This case concerns the bromodomain of Bromodomain-containing factor 2 from the yeast *Saccharomyces cerevisiae*, and a 79-residue minibinder whose side chains were altered step by step. Bromodomains are best known for recognizing acetylated lysines, as on histone tails. Structures and outcomes alike were computed, not measured: a model scored predicted interfaces, and whether any of these designs really binds is unknown.

Target sequence: KTLQKKFRTCLKILKVLMSKKNSDINFPFLQPVDPIALNLPNYFDVVKNPMDLGTISNNLMNWKYKTIDQFVDDLNLVFYNCFQFNPEGNEVHSMGKKLKELFNFHWLEN

Starting design: ENLSPEERRERRRQRRHDRRVIRRQIRILRRMRRRARRGELPEQNVTMMKNLLLFLLERAKKDSLTQDDYDEFKAEINE

Computed backbone of the complex, before any changes:
């Protein structure tokens, strides 16, 4: 497959993750965390490298990624940040885990 | 607001979906609050969930929810 085809597949998978069908698990991750708006003054003490699905979507559409691995790394960073800020047993942690499983399912399919 | 019949049907389907999702998330928030009161969950995680749910509510208001839906859910989220 050409690199352009591979990036179109990445965008298709990302659209599934961001879709309204999955809104019960994806809404924490659709846009950058704004610690002031969310009243989370310690967020950047815990999360050093913020990332979100909206930023990844923009990066894909603006050709910011040069390799497929860069896309996957940013997606895994979304999940990693979620797990760092939201310990296991936290419902937001569970949403991130489910979204990661959804990504892995579609990634293996493609 | 000059929606076609097809657009009105889609808006009503969207409203039903958004109401179901938000009600589920409010139940989760209430559980998180109880766990935080028992010391089983940090308060900052409750704060994060609450404010994220308010963002979800604002998006749903623009898309599908009525003012009555919005007022009902906002009160429940802020209780």
């Amino acid at each position: 497959k050409t690199l352009q085809k591979k990036f179109r597949t990445c965008l298709k998978i990302l659209k599934v993750l961001m879709s309204k069908k999955n809104s019960d698990i994806n809404f924490p991750f659709l846009q950058p965390v704004d610690p002031i708006a969310l009243n989370l003054p310690n967020y950047f003490d815990v999360v050093k490298n913020p990332m979100d699905l909206g930023t990844i979507s923009n990066n894909l559409m603006n050709w910011k990624y040069k390799t497929i691995d860069q896309f996957v790394d940013d997606l895994n960073l979304v999940f990693y940040n979620c797990f760092q800020f939201n310990p296991e047993g936290n419902e937001v942690h569970s949403m991130g885990k489910k979204l990661k499983e959804l990504f892995n399912f579609h990634w293996l399919e493609n | 607001e000059n929606l076609s019949p097809e657009e009105r049907r889609e808006r009503r389907r969207q409203r039903r979906h958004d109401r179901r999702v938000i009600r589920r998330q409010i139940r989760i928030l209430r559980r998180m609050r109880r766990r935080a009161r028992r010391g089983e969950l940090p308060e900052q995680n409750v704060t994060m969930m609450k404010n994220l749910l308010l963002f979800l509510l604002e998006r749903a208001k623009k898309d599908s929810l009525t003012q009555d839906d919005y007022d009902e859910f906002k009160a429940e989220i802020n209780e």

The modelled binder met the target through its first two helices. On helix 1, the binder's Asp18 formed a salt bridge with the target's Lys20, Arg24 paired with Asp24, and Arg31 paired with Glu91. Val21 lay against Asp24 and Ile28 against Glu91. Helix 2 supplied a greasier face: Met49, Leu52 and Leu56 covered the target's Phe27, Phe55 rested on Leu38, and Asn51 hydrogen-bonded to the backbone of Leu38. Farther along, Arg59 reached Gln31 and Asp63 paired with Lys20. This design was the first template, the version against which a mutant is compared; a mutant that improved on it became the next template.

The first mutant combined M32Q on helix 1 with M49W on helix 2. Once both edits were in the sequence, predicted affinity was much lower, and the template stayed as it was. Met32 had packed against the target's Glu91, whereas Gln32 only grazed it. Trp49 kept Met49's contacts with Phe27 and Met95 and added Glu91 and Val92. Elsewhere, the binder's Arg35, Leu41 and Gln44 lost their contacts with Gly89, Asn90 and Asn42. The broad aromatic surface was evidently not enough by itself, but the pair cannot be separated.

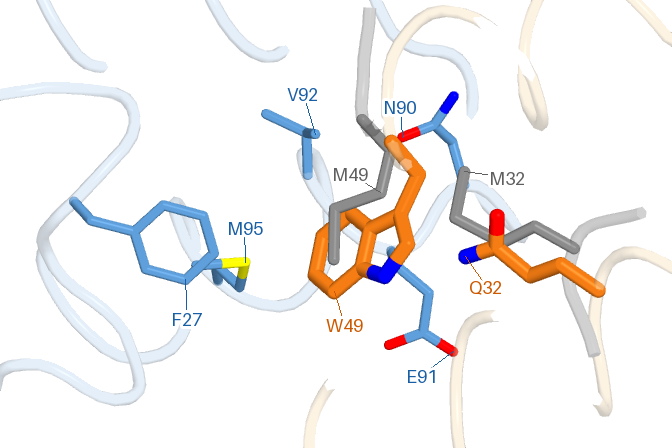
Close-up of M49W and M32Q, with old side chains gray, new ones orange, and the target's Phe27, Asn90, Glu91, Val92 and Met95 blue. Here and below, any dashes link polar atoms that lie close in one sampled model; only those that persist from model to model count as bonds in the text.

The next mutant joined M49W to F55Q, both on helix 2. Swapped into the template, the two edits boosted predicted binding to the target, and this mutant became the new template. Trp49 again spread over Phe27, Glu91, Val92 and Met95. Phe55 had packed on the target's Leu38; Gln55 made only light contact with Gln31, Ala37 and Leu38. Nearby, Leu53 now packed on Phe27, and Arg59 hydrogen-bonded to Phe27's backbone. These gains may have repaid the lost contacts of Gln25, Arg35 and Leu41, though neither edit can claim the credit alone.

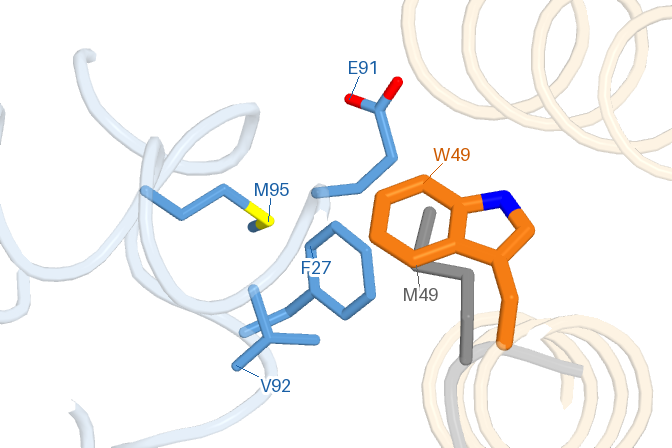
Close-up of M49W, with the target's Phe27, Glu91, Val92 and Met95.

V21A on helix 1 and D63A on helix 2 were tried together. When they were modeled, the predicted complex with the target was strongly destabilized, so the template was kept. Val21 had packed on the target's Asp24, and Asp63 had held Lys20 through a salt bridge. The mutant's placement was too uncertain for its new contacts to be read. Alanine is small and uncharged, so a plausible reason is the loss of bulk at one site and of charge at the other.

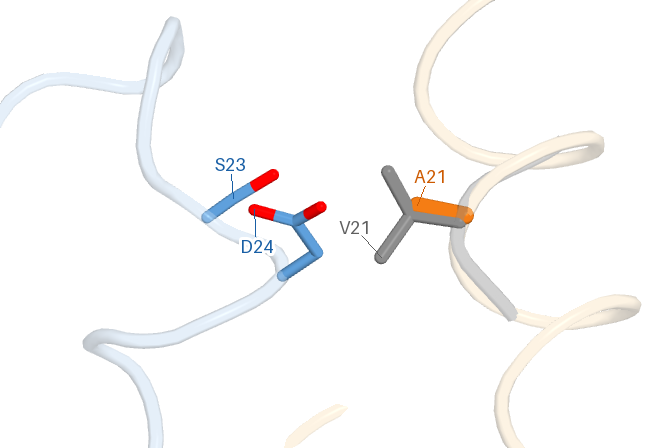
Close-up of V21A laid onto the earlier design's pose, with the target's Ser23 and Asp24.

Another mutant carried Q55R and R59E on helix 2. It showed much reduced predicted binding to the target, and the template did not change. Arg55 gained a hydrogen bond to the backbone of the target's Phe27 and packed on Gln31. Arg59, however, had bonded to that same backbone and to Gln31 while packing on Leu30, and Glu59 kept none of this. Reversing the charge at 59 probably cost more than Arg55 returned, but the edits were not tested apart.

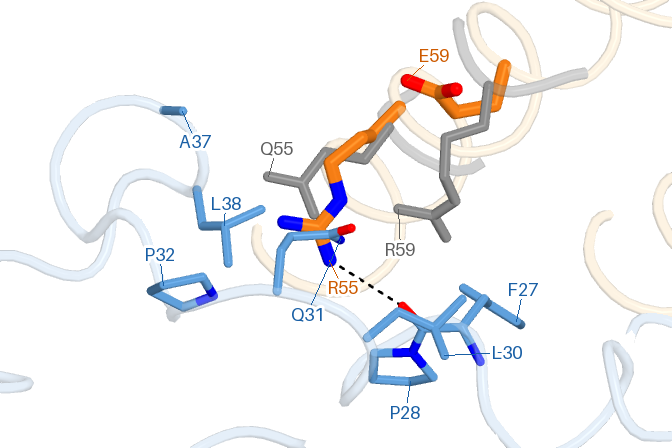
Close-up of Q55R and R59E, with the target's Phe27, Pro28, Leu30, Gln31, Pro32, Ala37 and Leu38.

R31K on helix 1 was paired with Q55L on helix 2. In silico, the pair should lower affinity for the target, and the template was retained. Neither Arg31 in this template nor Lys31 held a steady target contact. Leu55 touched Gln31 and Leu38 as lightly as Gln55 had, but no longer met Ala37. Away from the edits, Asp18 lost its salt bridge with Lys20 and Arg59 its hydrogen bond to Phe27's backbone. Those lost polar contacts are the likelier explanation, though what displaced them is unclear.

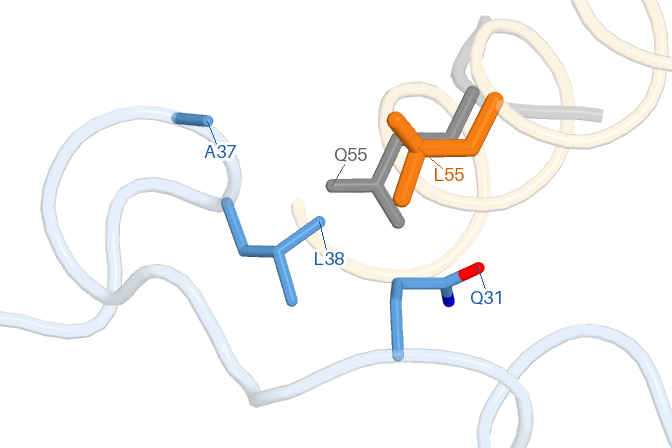
Close-up of Q55L, with the target's Gln31, Ala37 and Leu38.

Next came N51I and D63E, both on helix 2. Logged as a pair, they left predicted affinity for the target much worsened, and the template stood. Asn51 had packed on the target's Ala37 and Leu38, and Asp63 had paired with Lys20. No trustworthy placement emerged for the mutant, so the fate of those contacts is unknown. Isoleucine gives up asparagine's polar amide, a plausible source of harm. Glutamate keeps the negative charge but is longer, so charge alone did not protect the design.

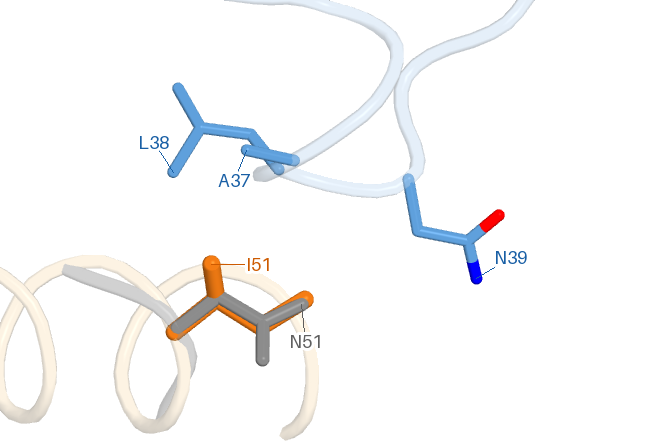
Close-up of N51I, with the target's Ala37, Leu38 and Asn39.

L52H and R59A then changed two more helix 2 positions. Once they were in the sequence, predicted affinity was far lower, and the template was not replaced. Leu52 had packed on the target's Pro28 and Leu38; Arg59 had packed on Leu30 and hydrogen-bonded to Gln31 and to Phe27's backbone. The model did not settle on a dependable pose for the mutant. Histidine is more polar than leucine, and alanine cannot reach or bond as arginine does, so both sites may have suffered.

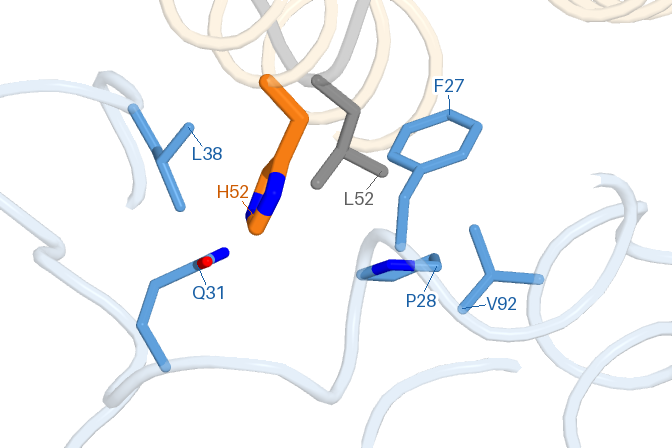
Close-up of L52H, with the target's Phe27, Pro28, Gln31, Leu38 and Val92.

I28V on helix 1 accompanied L56M on helix 2. Swapped into the template, this pair impaired predicted binding to the target, and the template was unchanged. Val28 brushed the target's Glu91 where Ile28 had packed on it. Met56 still packed on Phe27, as Leu56 had, and Gln25 gained a hydrogen bond to Asp24. The contacts do not settle which edit did the damage.

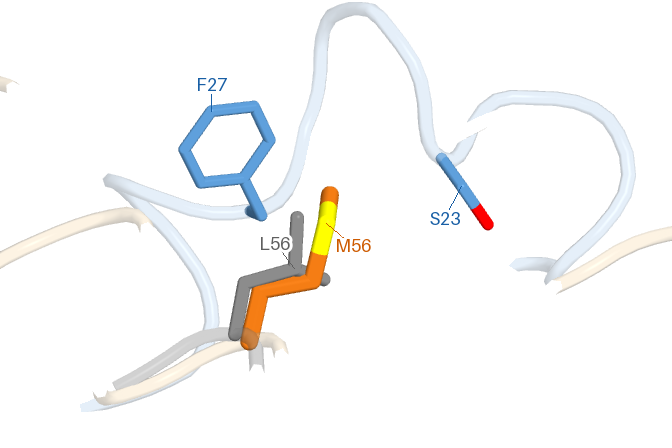
Close-up of L56M, with the target's Ser23 and Phe27.

Q44P and N51Q were introduced together on helix 2. When they were modeled, the predicted complex with the target was strongly destabilized, and the template remained. Pro44 lost Gln44's light contact with the target's Leu40 and Asn42. Gln51 still packed on Leu38 but no longer on Ala37. Gains by Gln25 at Asp24's backbone and by Met48 at Val92 did not compensate. Glutamine preserves the amide on a longer side chain, so length may matter at 51; proline, which often disturbs helices, is an equally reasonable suspect.

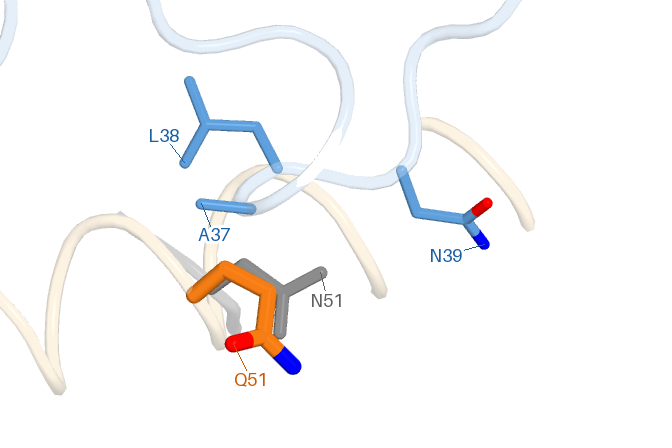
Close-up of N51Q, with the target's Ala37, Leu38 and Asn39.

The following mutant held M32H on helix 1 and N51R on helix 2. It showed much reduced predicted binding to the target, and the template was kept. His32 lightly touched the target's Glu91, which Met32 in this template did not. Arg51 packed on Leu38 and hydrogen-bonded to the backbone of Ile36 and Ala37. Yet Asp18 lost its salt bridge with Lys20, Leu53 left Phe27, and the binder's Arg24 came near the like-charged Lys98. The long, charged side chain at 51 may have cost more than its new bonds were worth.

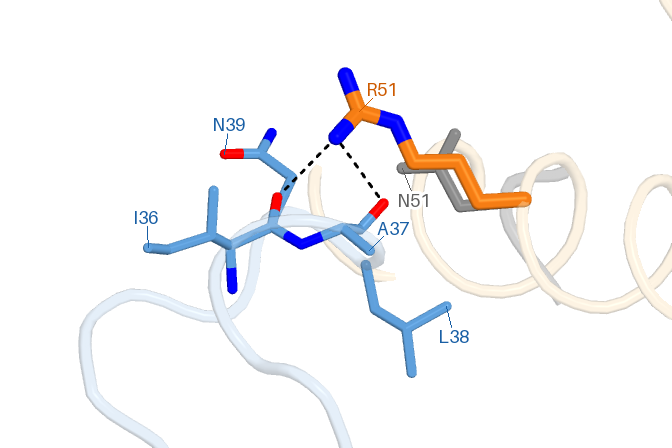
Close-up of N51R, with the target's Ile36, Ala37, Leu38 and Asn39.

Q25L on helix 1 was combined with N51H on helix 2. In silico, these edits should greatly lower affinity for the target, and the template stayed in place. Leu25 packed on the target's Phe27 just as Gln25 had. His51 kept Leu38 but lost Ala37, and Trp49 no longer packed on Phe27. Histidine's bulkier ring may suit the site less well than asparagine, although Q25L could have contributed.

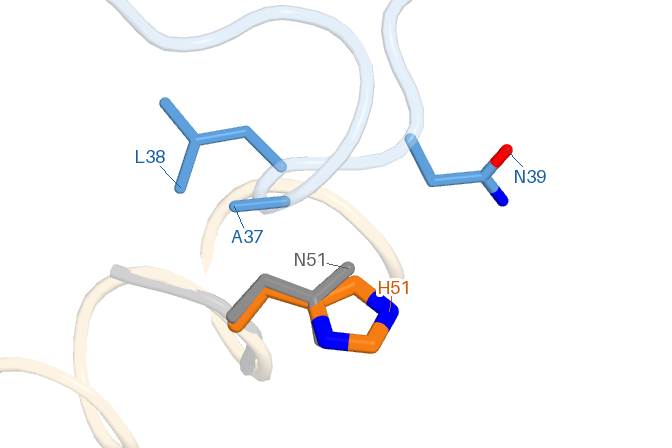
Close-up of N51H, with the target's Ala37, Leu38 and Asn39.

M32Q returned, now with K74S on helix 3. Logged together, they left predicted affinity for the target improved, and this mutant became the template. Gln32 lightly touched the target's Glu91, where Met32 had held no steady contact in this context. Neither Lys74 nor Ser74 met the target. So faint a change does not explain the gain, and the two edits cannot be told apart.

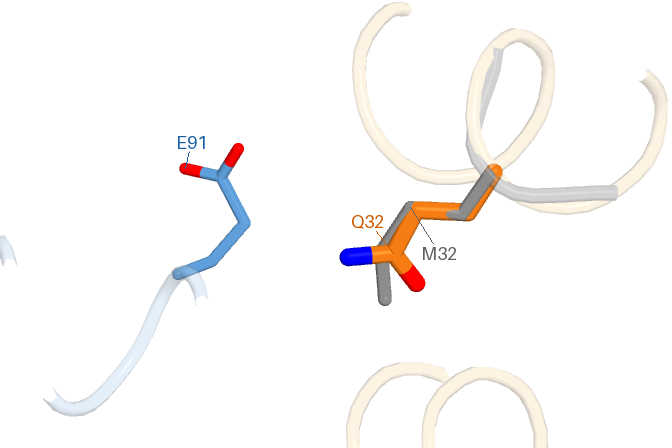
Close-up of M32Q, with the target's Glu91.

R24A on helix 1 and L53Q on helix 2 followed. Once both were in the sequence, predicted affinity was lower, and the template was unaltered. Arg24 had formed a salt bridge with the target's Asp24; Ala24 made no steady contact. Leu53 had packed on Phe27, which Gln53 merely skimmed. Losing a charge pair and some greasy contact plausibly explains the drop, in shares that remain unknown.

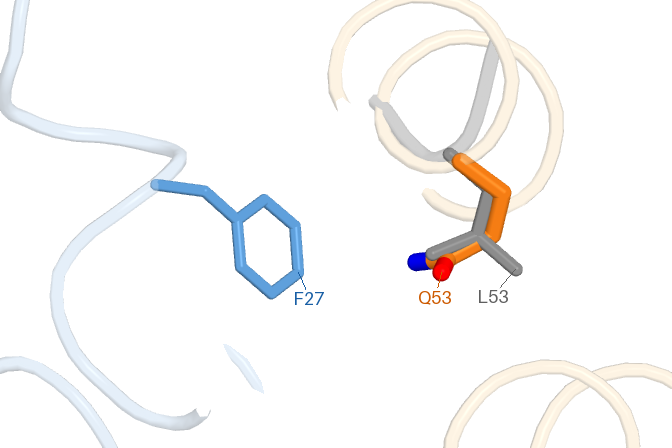
Close-up of L53Q, with the target's Phe27.

The next mutant brought Q14Y on helix 1 and L41E in the loop before helix 2. Swapped into the template, the pair boosted predicted binding to the target, and it was carried forward as the new template. Gln14 had packed on the target's Lys20, but Tyr14 made no steady contact. Position 41 touched nothing steadily before or after. The listed contacts therefore do not account for the improvement.

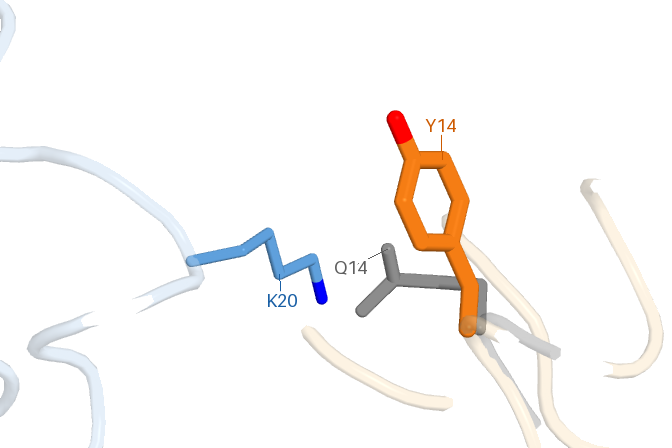
Close-up of Q14Y, with the target's Lys20.

Q25Y on helix 1 was tested with R59M on helix 2. When they were modeled, the predicted complex with the target was strongly destabilized, and the template persisted. Tyr25 packed on the target's Asp24 and Phe27 and hydrogen-bonded to Asp24's backbone; Met59 packed on Phe27 and Leu30. Even so, Trp49 and Leu53 lost their packing on Phe27, and His17 lost its bond to Lys20's backbone. The larger side chain at 25 may have crowded its neighbors, making local gains a poor guide to the whole.

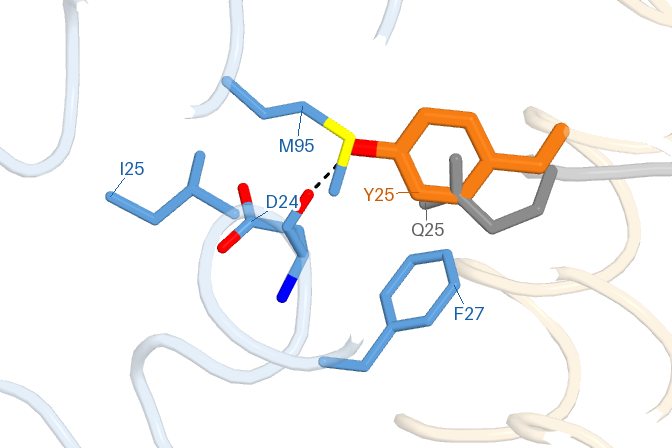
Close-up of Q25Y, with the target's Asp24, Ile25, Phe27 and Met95.

M48G and D63T both altered helix 2. The mutant showed reduced predicted binding to the target, so the template was held. Met48 had packed on the target's Leu40, and Gly48, having no side chain, made no steady contact. Thr63 only brushed Lys20, where Asp63 had formed a salt bridge. Thr47 also lost Asn39, while Val21 and Gln25 gained contacts at Ser23 and Asp24. Missing bulk at 48 and missing charge at 63 are both credible causes.

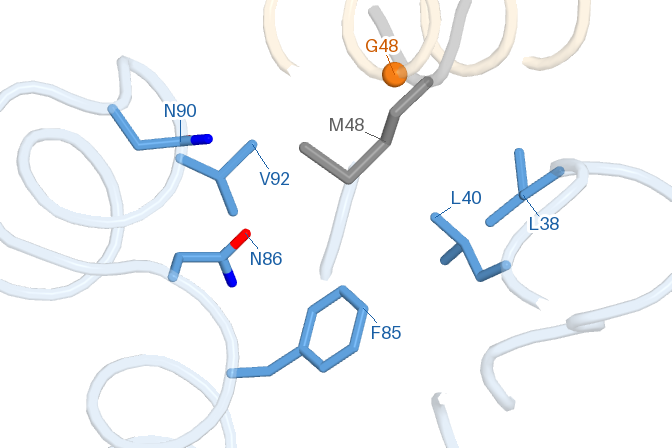
Close-up of M48G, with the target's Leu38, Leu40, Phe85, Asn86, Asn90 and Val92.

V21A was tried again, this time beside I28H, also on helix 1. In silico, the pair should greatly lower affinity for the target, and the template was retained. Ala21 only skimmed the target's Ser23 and Asp24, whereas Val21 had packed on Asp24. His28 still packed on Glu91, and Tyr14 gained a contact with Lys20. Alanine's smaller size is a likely factor, but I28H may share the blame.

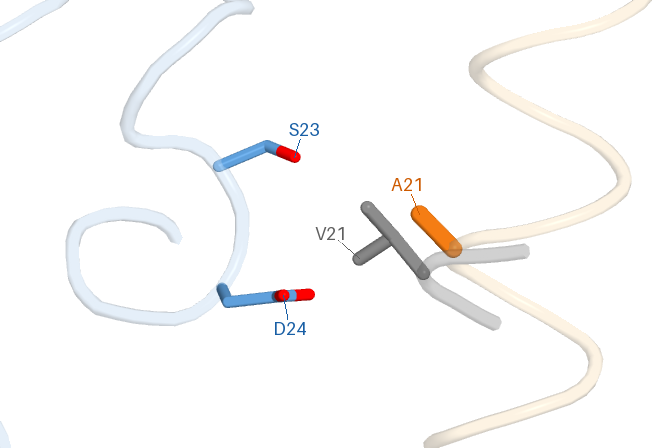
Close-up of V21A, with the target's Ser23 and Asp24.

R24K and I28V, both on helix 1, made up another mutant. Logged together, they left predicted affinity for the target maintained, about level with the template, which was not replaced. Lys24 preserved the salt bridge with the target's Asp24, and Val28 still packed on Glu91. Keeping the positive charge at 24 and a greasy side chain at 28 probably explains the small effect.

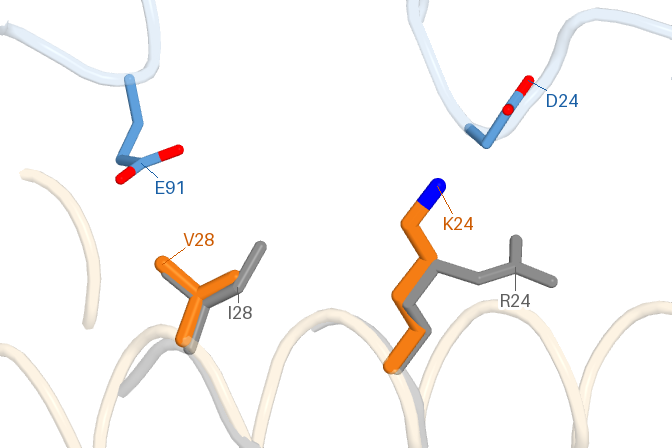
Close-up of I28V and R24K, with the target's Asp24 and Glu91.

The best design overall was therefore the mutant that introduced Q14Y and L41E, which also carried M49W, F55Q, M32Q and K74S. Its predicted binding was far better than the starting design's.

Final design: ENLSPEERRERRRYRRHDRRVIRRQIRILRRQRRRARRGEEPEQNVTMWKNLLLQLLERAKKDSLTQDDYDEFSAEINE

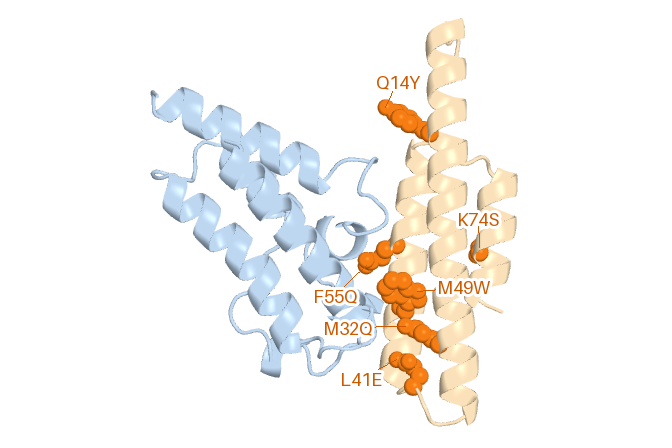
The whole final complex, with the target pale blue, the binder pale orange, and the side chains that differ from the start shown as orange spheres.

What the predictions favor is a two-helix interface with charge at its rim and greasy contact at its center. On helix 1, Asp18 suits the target's Lys20, and a positive side chain at 24 suits Asp24: lysine appeared to serve as well as arginine, while alanine came with a loss. Val21 looks worth keeping, since both mutants with alanine there fell far behind. Gln25 is best left alone, as leucine and tyrosine each accompanied large losses despite keeping contact with Phe27.

On helix 2, Trp49 offers a broad surface to Phe27, Glu91, Val92 and Met95, but it appeared in both a losing and a winning pair, so its benefit depends on context or partner. Leu52, Leu53 and Leu56 supply greasy contact around Phe27, Pro28 and Leu38, and polar replacements at 52 and 53 came with losses. Met48 adds bulk against Leu40. Asn51 calls for a short, polar side chain beside Ala37 and Leu38: isoleucine, glutamine, arginine and histidine all accompanied large losses. Arg59 seems to need both reach and positive charge, and Asp63 is the safest choice opposite Lys20, since even glutamate came with a large loss.

Nearly every edit was tested with a partner, so these remain leanings, not proofs. The gains involving positions 14, 32, 41 and 74 are poorly explained by direct contacts. The advice the predictions support is to preserve the charge pairs and the greasy center, avoid long or bulky replacements at 51, and distrust a new contact that costs its neighbors theirs.